Reshaping an antibody against a DUF1893 protein

The target was a DUF1893 domain-containing protein from Haliovirga abyssi, possibly just one domain of it, and the binder was an antibody Fv. Every structure and binding effect described here was computed, not measured.

Target: MQDTMRILKNNEIIFRSRKKWIYPLFDAEIFIEKFNLNTEEIEIEDKIIGKAAAAFIIKMNVKKIYAHLLSELAKELLEKYNIEYKYDKIVKRINCKTEELFNKEDDVEKIVKILKERVKEN

Starting design: VH: EVQLQQPGPVLVKPGASVRMSCKASGYTIISHYMNWVKQSHGKSLEWIGIIGFIGGFNKYNQKFKGKATLTVDTSSSTAYMELNSLTSEDSAVYYCTRLDIDVPFIDEKSYWGQGTSVTVSS VL: DVVLTQTPLSLPVNIGDQASISCKSTKSLLSKNGRNLLDWYLQKPGQSPQLLIYLASTRASGVPDRFSGSGSGTDFTLKISRVEAEDLGVYYCFQSLGDPTFGSGTKLEIK

Binder residues are marked HC (heavy chain) or LC (light chain), and unmarked residues belong to the target. Numbering runs sequentially along each chain instead of following an antibody scheme.

The starting design sat across a target strand and a neighboring helix. HC Y33 hydrogen-bonded to the strand backbone at I14 and rested on F31 in the helix. HC F57 covered I14, F31 and F35, with HC I50 and HC K59 also against F35. The light chain followed the helix, where LC N33 bonded to the backbone of F26, LC K32 and LC L97 met E33, and LC L37 lay against K34. Each mutant was built on and compared with the best design so far, called the template.

1. The HC Y33I, LC S31H, LC L97Y mutant was predicted to bind less avidly than the template. It had no reliable pose, so its contacts could not be read. Isoleucine cannot make the hydrogen bond that HC Y33 offered I14, but both light-chain replacements put rings near E33, and any of the three could have been responsible.

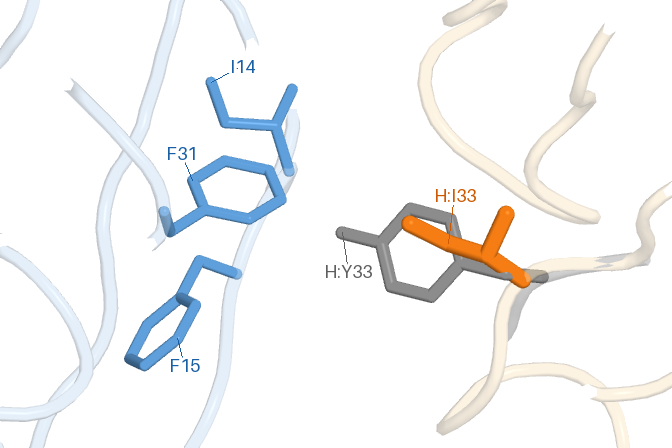
HC Y33I, overlaid on the template's pose near target I14, F15 and F31, with the old side chain gray, the new one orange and target residues blue. Dashes in these pictures mark polar contacts in a single prediction; the discussion ignores those that don't recur across predictions.

2. HC F57R seemed to leave predicted affinity lower. The phenylalanine in CDR-H2 had lain across I14, F31 and F35, and with arginine the complex could not be placed with confidence. A charged, flexible side chain was probably a poor match for that greasy patch.

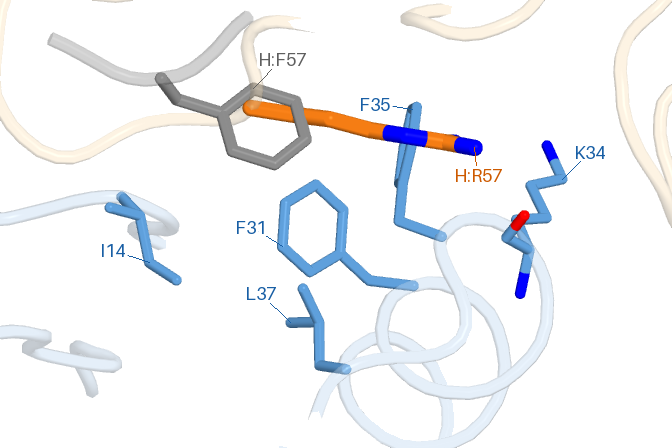
HC F57R, overlaid on the template's pose near target I14, F31, K34, F35 and L37.

3. What the HC I54V, HC G55S, HC F57E variant did to modelled binding was reduce it. No dependable pose emerged. HC I54 and HC G55 had only grazed the strand, so putting a charge in place of HC F57 was again the natural suspect, though the replacements were not separated.

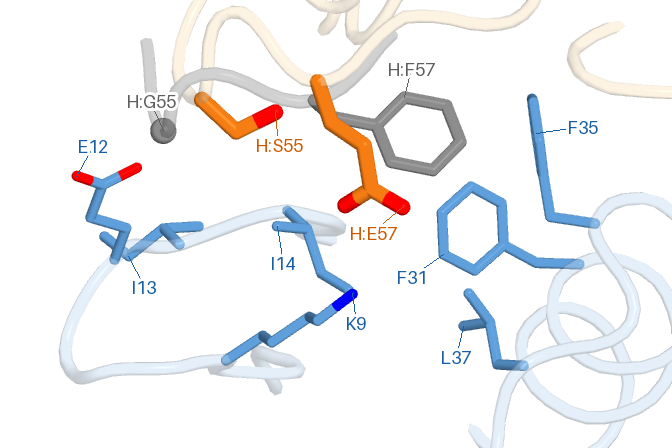
HC F57E and HC G55S, with target residues including E12, I13, I14, F31 and F35.

4. Carrying LC G98R, the modelled complex appeared more stable, and this mutant became the template. The glycine in CDR-L3 had brushed K34, while the arginine brushed E33. Elsewhere, HC I30 gained a backbone hydrogen bond to R16. A positive charge near a glutamate may have helped, but so faint a contact did not really explain the gain.

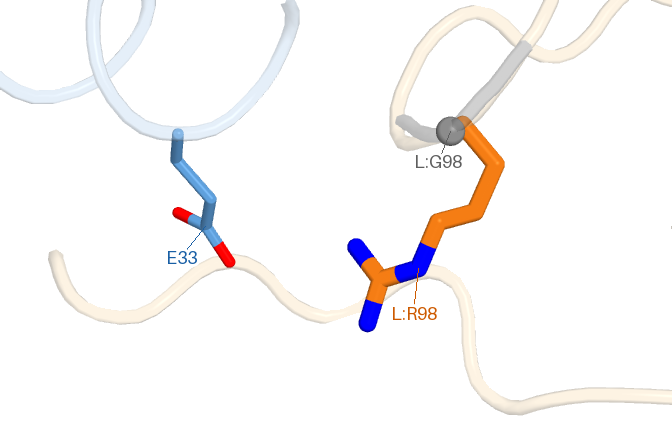
LC G98R beside target E33.

5. HC Y33L was evaluated next, and the prediction for binding was unfavorable. Leucine still sat against F31 but lost the hydrogen bond to the I14 backbone. New contacts from HC I54 and HC G55 to E12 evidently did not compensate. The tyrosine's value likely lay in doing two jobs, with a ring for the hydrophobic surface and a hydroxyl for the strand.

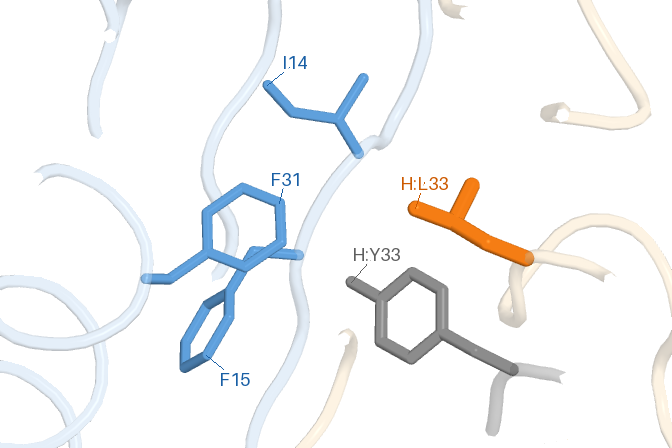
HC Y33L with target I14, F15 and F31.

6. The LC S96Q mutant was expected to bind less avidly than the template. Like the serine, the glutamine hydrogen-bonded to K34, and it also leaned against that lysine. However, LC L37 lost its own contact with K34, and the bond from HC I30 to R16 disappeared. The longer side chain may have crowded a spot that serine already served well.

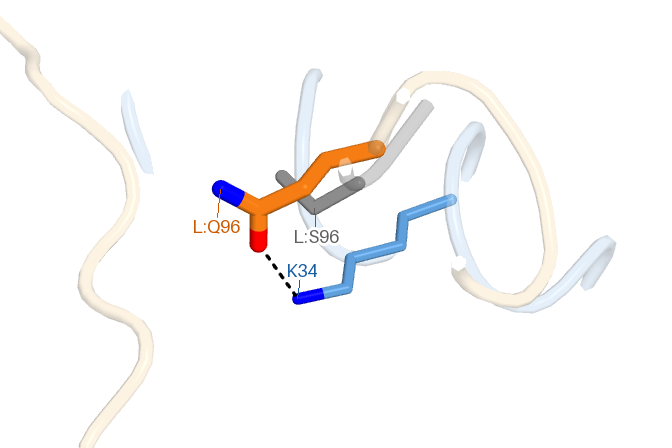
LC S96Q beside target K34.

7. Together, HC I54M, HC F57Y and LC S31G seemed to leave predicted affinity far lower. The mutant had no trustworthy pose. Tyrosine kept the ring at HC 57 but added a hydroxyl that the hydrophobic patch may not have accommodated. The other replacements altered light contacts with the strand and E33, and their share of the loss was unknown.

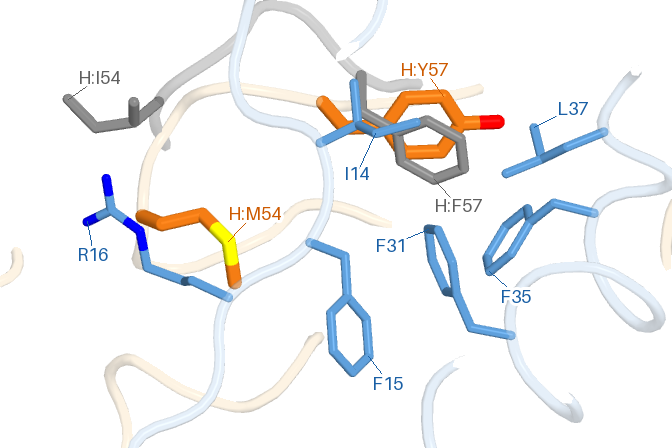
HC F57Y and HC I54M, with target residues including I14, R16, F31 and F35.

8. Carrying HC Y33W, HC K59F and LC S96I, the complex was predicted to be much less stable. Its pose was too uncertain to interpret. The replacements removed the hydroxyls that had bonded to I14 and K34 and swapped the lysine on F35 for a rigid ring, leaving several plausible causes.

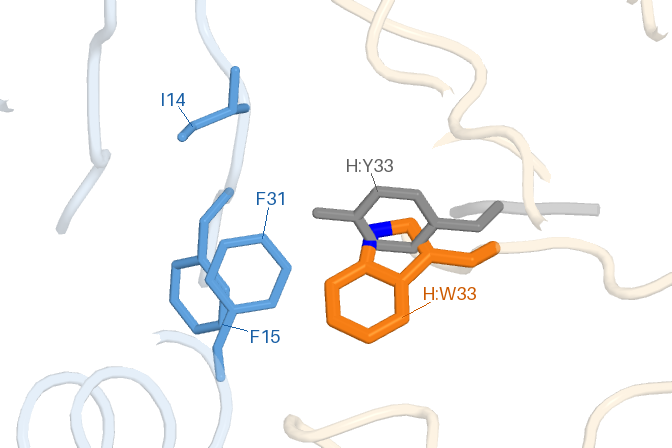
HC Y33W with target I14, F15 and F31.

9. The HC Y33V, HC G55R, LC L37E variant sharply reduced modelled binding. Here too there was no convincing pose. Valine gave up the tyrosine's reach and hydroxyl, arginine added bulk beside the strand, and glutamate replaced the leucine against K34. Whatever attraction that acid offered the lysine, it did not rescue the combination.

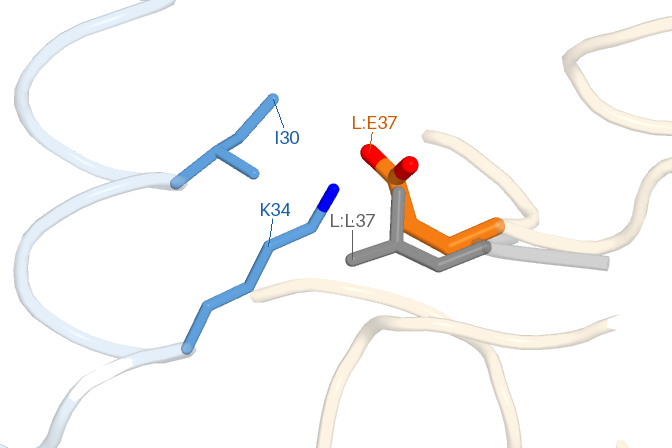
LC L37E with target I30 and K34.

10. For HC I54A, the computed verdict on binding was favorable, and it became the template. The isoleucine had only skimmed I13 and R16, and the alanine made no lasting contact at all. Its neighbor HC F53, however, now settled against I13, I14 and F15. Trimming the side chain probably let CDR-H2 fit the strand better.

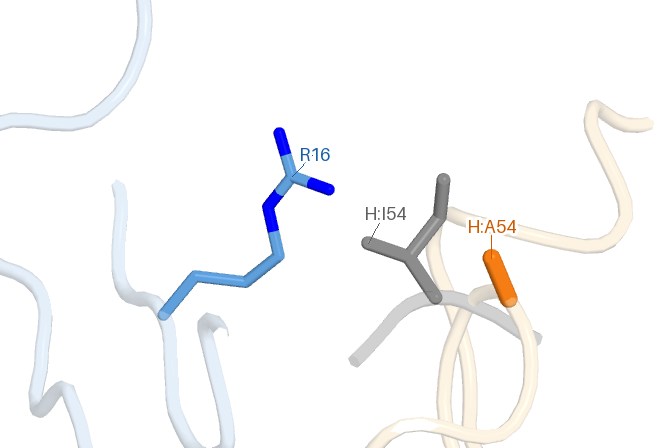
HC I54A near target R16.

11. The HC F57L mutant was predicted to bind far less avidly than the template. Leucine kept F31 and F35 but no longer reached I14. HC F53 also came away from I14 and F15, and HC I30 lost its bond to R16. Being hydrophobic was apparently not enough, and the phenyl ring seemed necessary to span helix and strand.

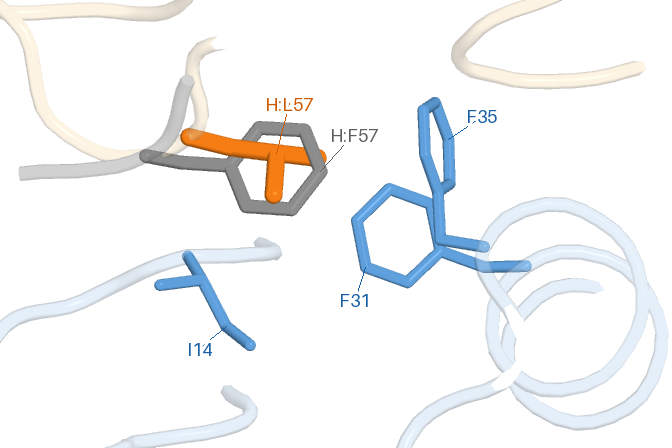
HC F57L with target I14, F31 and F35.

12. HC I30L, HC S31Y and LC N33Q together seemed to leave predicted affinity higher, giving a new template. In CDR-H1, HC L30 traded the backbone bond to R16 for packing against it. Where serine had just grazed R16, HC Y31 lay along R16, S17, R18 and D3, hydrogen-bonding to the last. In CDR-L1, LC Q33 kept the bond to the F26 backbone and the contact with I30, shifted its packing from F26 to E29, and bonded to E29 as well. HC F53 lost its strand contacts. The longer reach at both ends of the site plausibly outweighed that loss, but no single replacement could be credited.

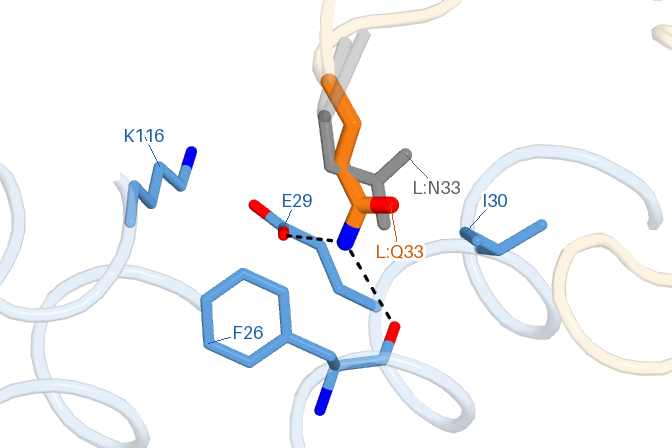
LC N33Q with target F26, E29, I30 and K116.

13. What HC G52A did to predicted binding was essentially nothing, so the template was retained. Neither glycine nor alanine held a contact with the target. Packing against R16 passed from HC L30 to HC A54, apparently an even exchange.

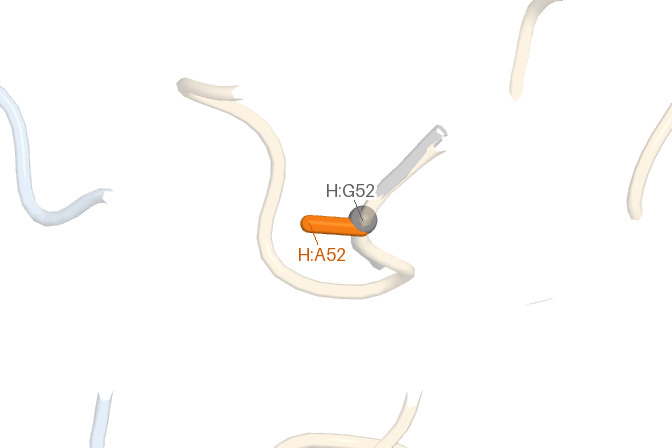
HC G52A, with no target residue close enough to be drawn.

14. Carrying LC R35F, the modelled complex appeared about as stable as the template, and the replacement was not kept. The arginine in CDR-L1 had no persistent contact, whereas the phenylalanine met F26 and K120. The contacts did not explain why this extra packing brought no clear gain.

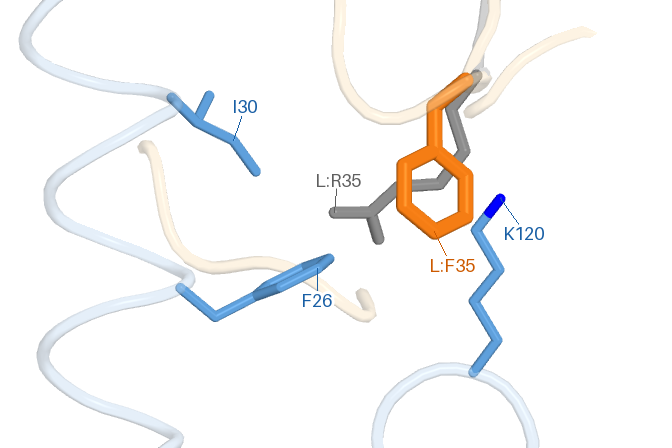
LC R35F with target F26, I30 and K120.

The best design overall was the mutant from step 12, carrying HC I30L, HC S31Y, HC I54A, LC N33Q and LC G98R. It was predicted to bind far better than the starting design, and its interface was modelled with confidence.

Final design: VH: EVQLQQPGPVLVKPGASVRMSCKASGYTILYHYMNWVKQSHGKSLEWIGIIGFAGGFNKYNQKFKGKATLTVDTSSSTAYMELNSLTSEDSAVYYCTRLDIDVPFIDEKSYWGQGTSVTVSS VL: DVVLTQTPLSLPVNIGDQASISCKSTKSLLSKQGRNLLDWYLQKPGQSPQLLIYLASTRASGVPDRFSGSGSGTDFTLKISRVEAEDLGVYYCFQSLRDPTFGSGTKLEIK

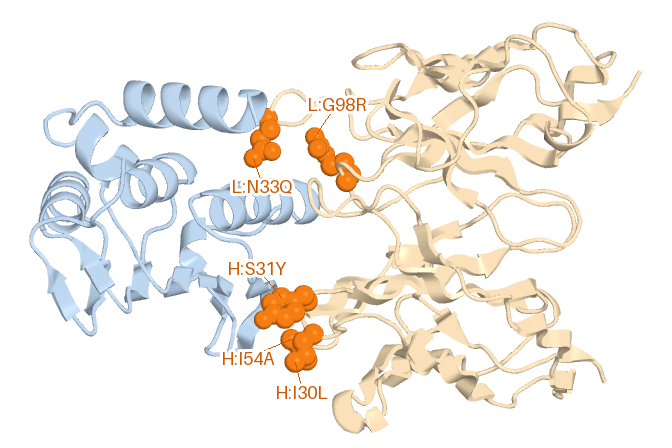
The whole final complex, with the target pale blue, the binder pale orange and side chains that differ from the start as orange spheres.

Against this target, the predictions favored a well-covered hydrophobic patch at I14, F31 and F35. That meant phenylalanine at HC 57 and tyrosine at HC 33, with its hydroxyl on the strand backbone, supported by HC I50 and HC K59 on F35. Along the helix, they favored a small hydrogen-bonding serine at LC 96 for K34, with LC L37 beside it and LC K32 and LC L97 on E33. In the final model, CDR-H3 added packing on D27, I30 and K34.

The predicted gains came around that core: a small residue at HC 54, arginine at LC 98 near E33, and, as a set, leucine at HC 30, tyrosine at HC 31 and glutamine at LC 33, which engaged R16, D3 and E29. The predictions argued against charge or a smaller side chain at HC 57, losing the tyrosine at HC 33, and lengthening LC 96. An added contact, on its own, did not reliably make a better design.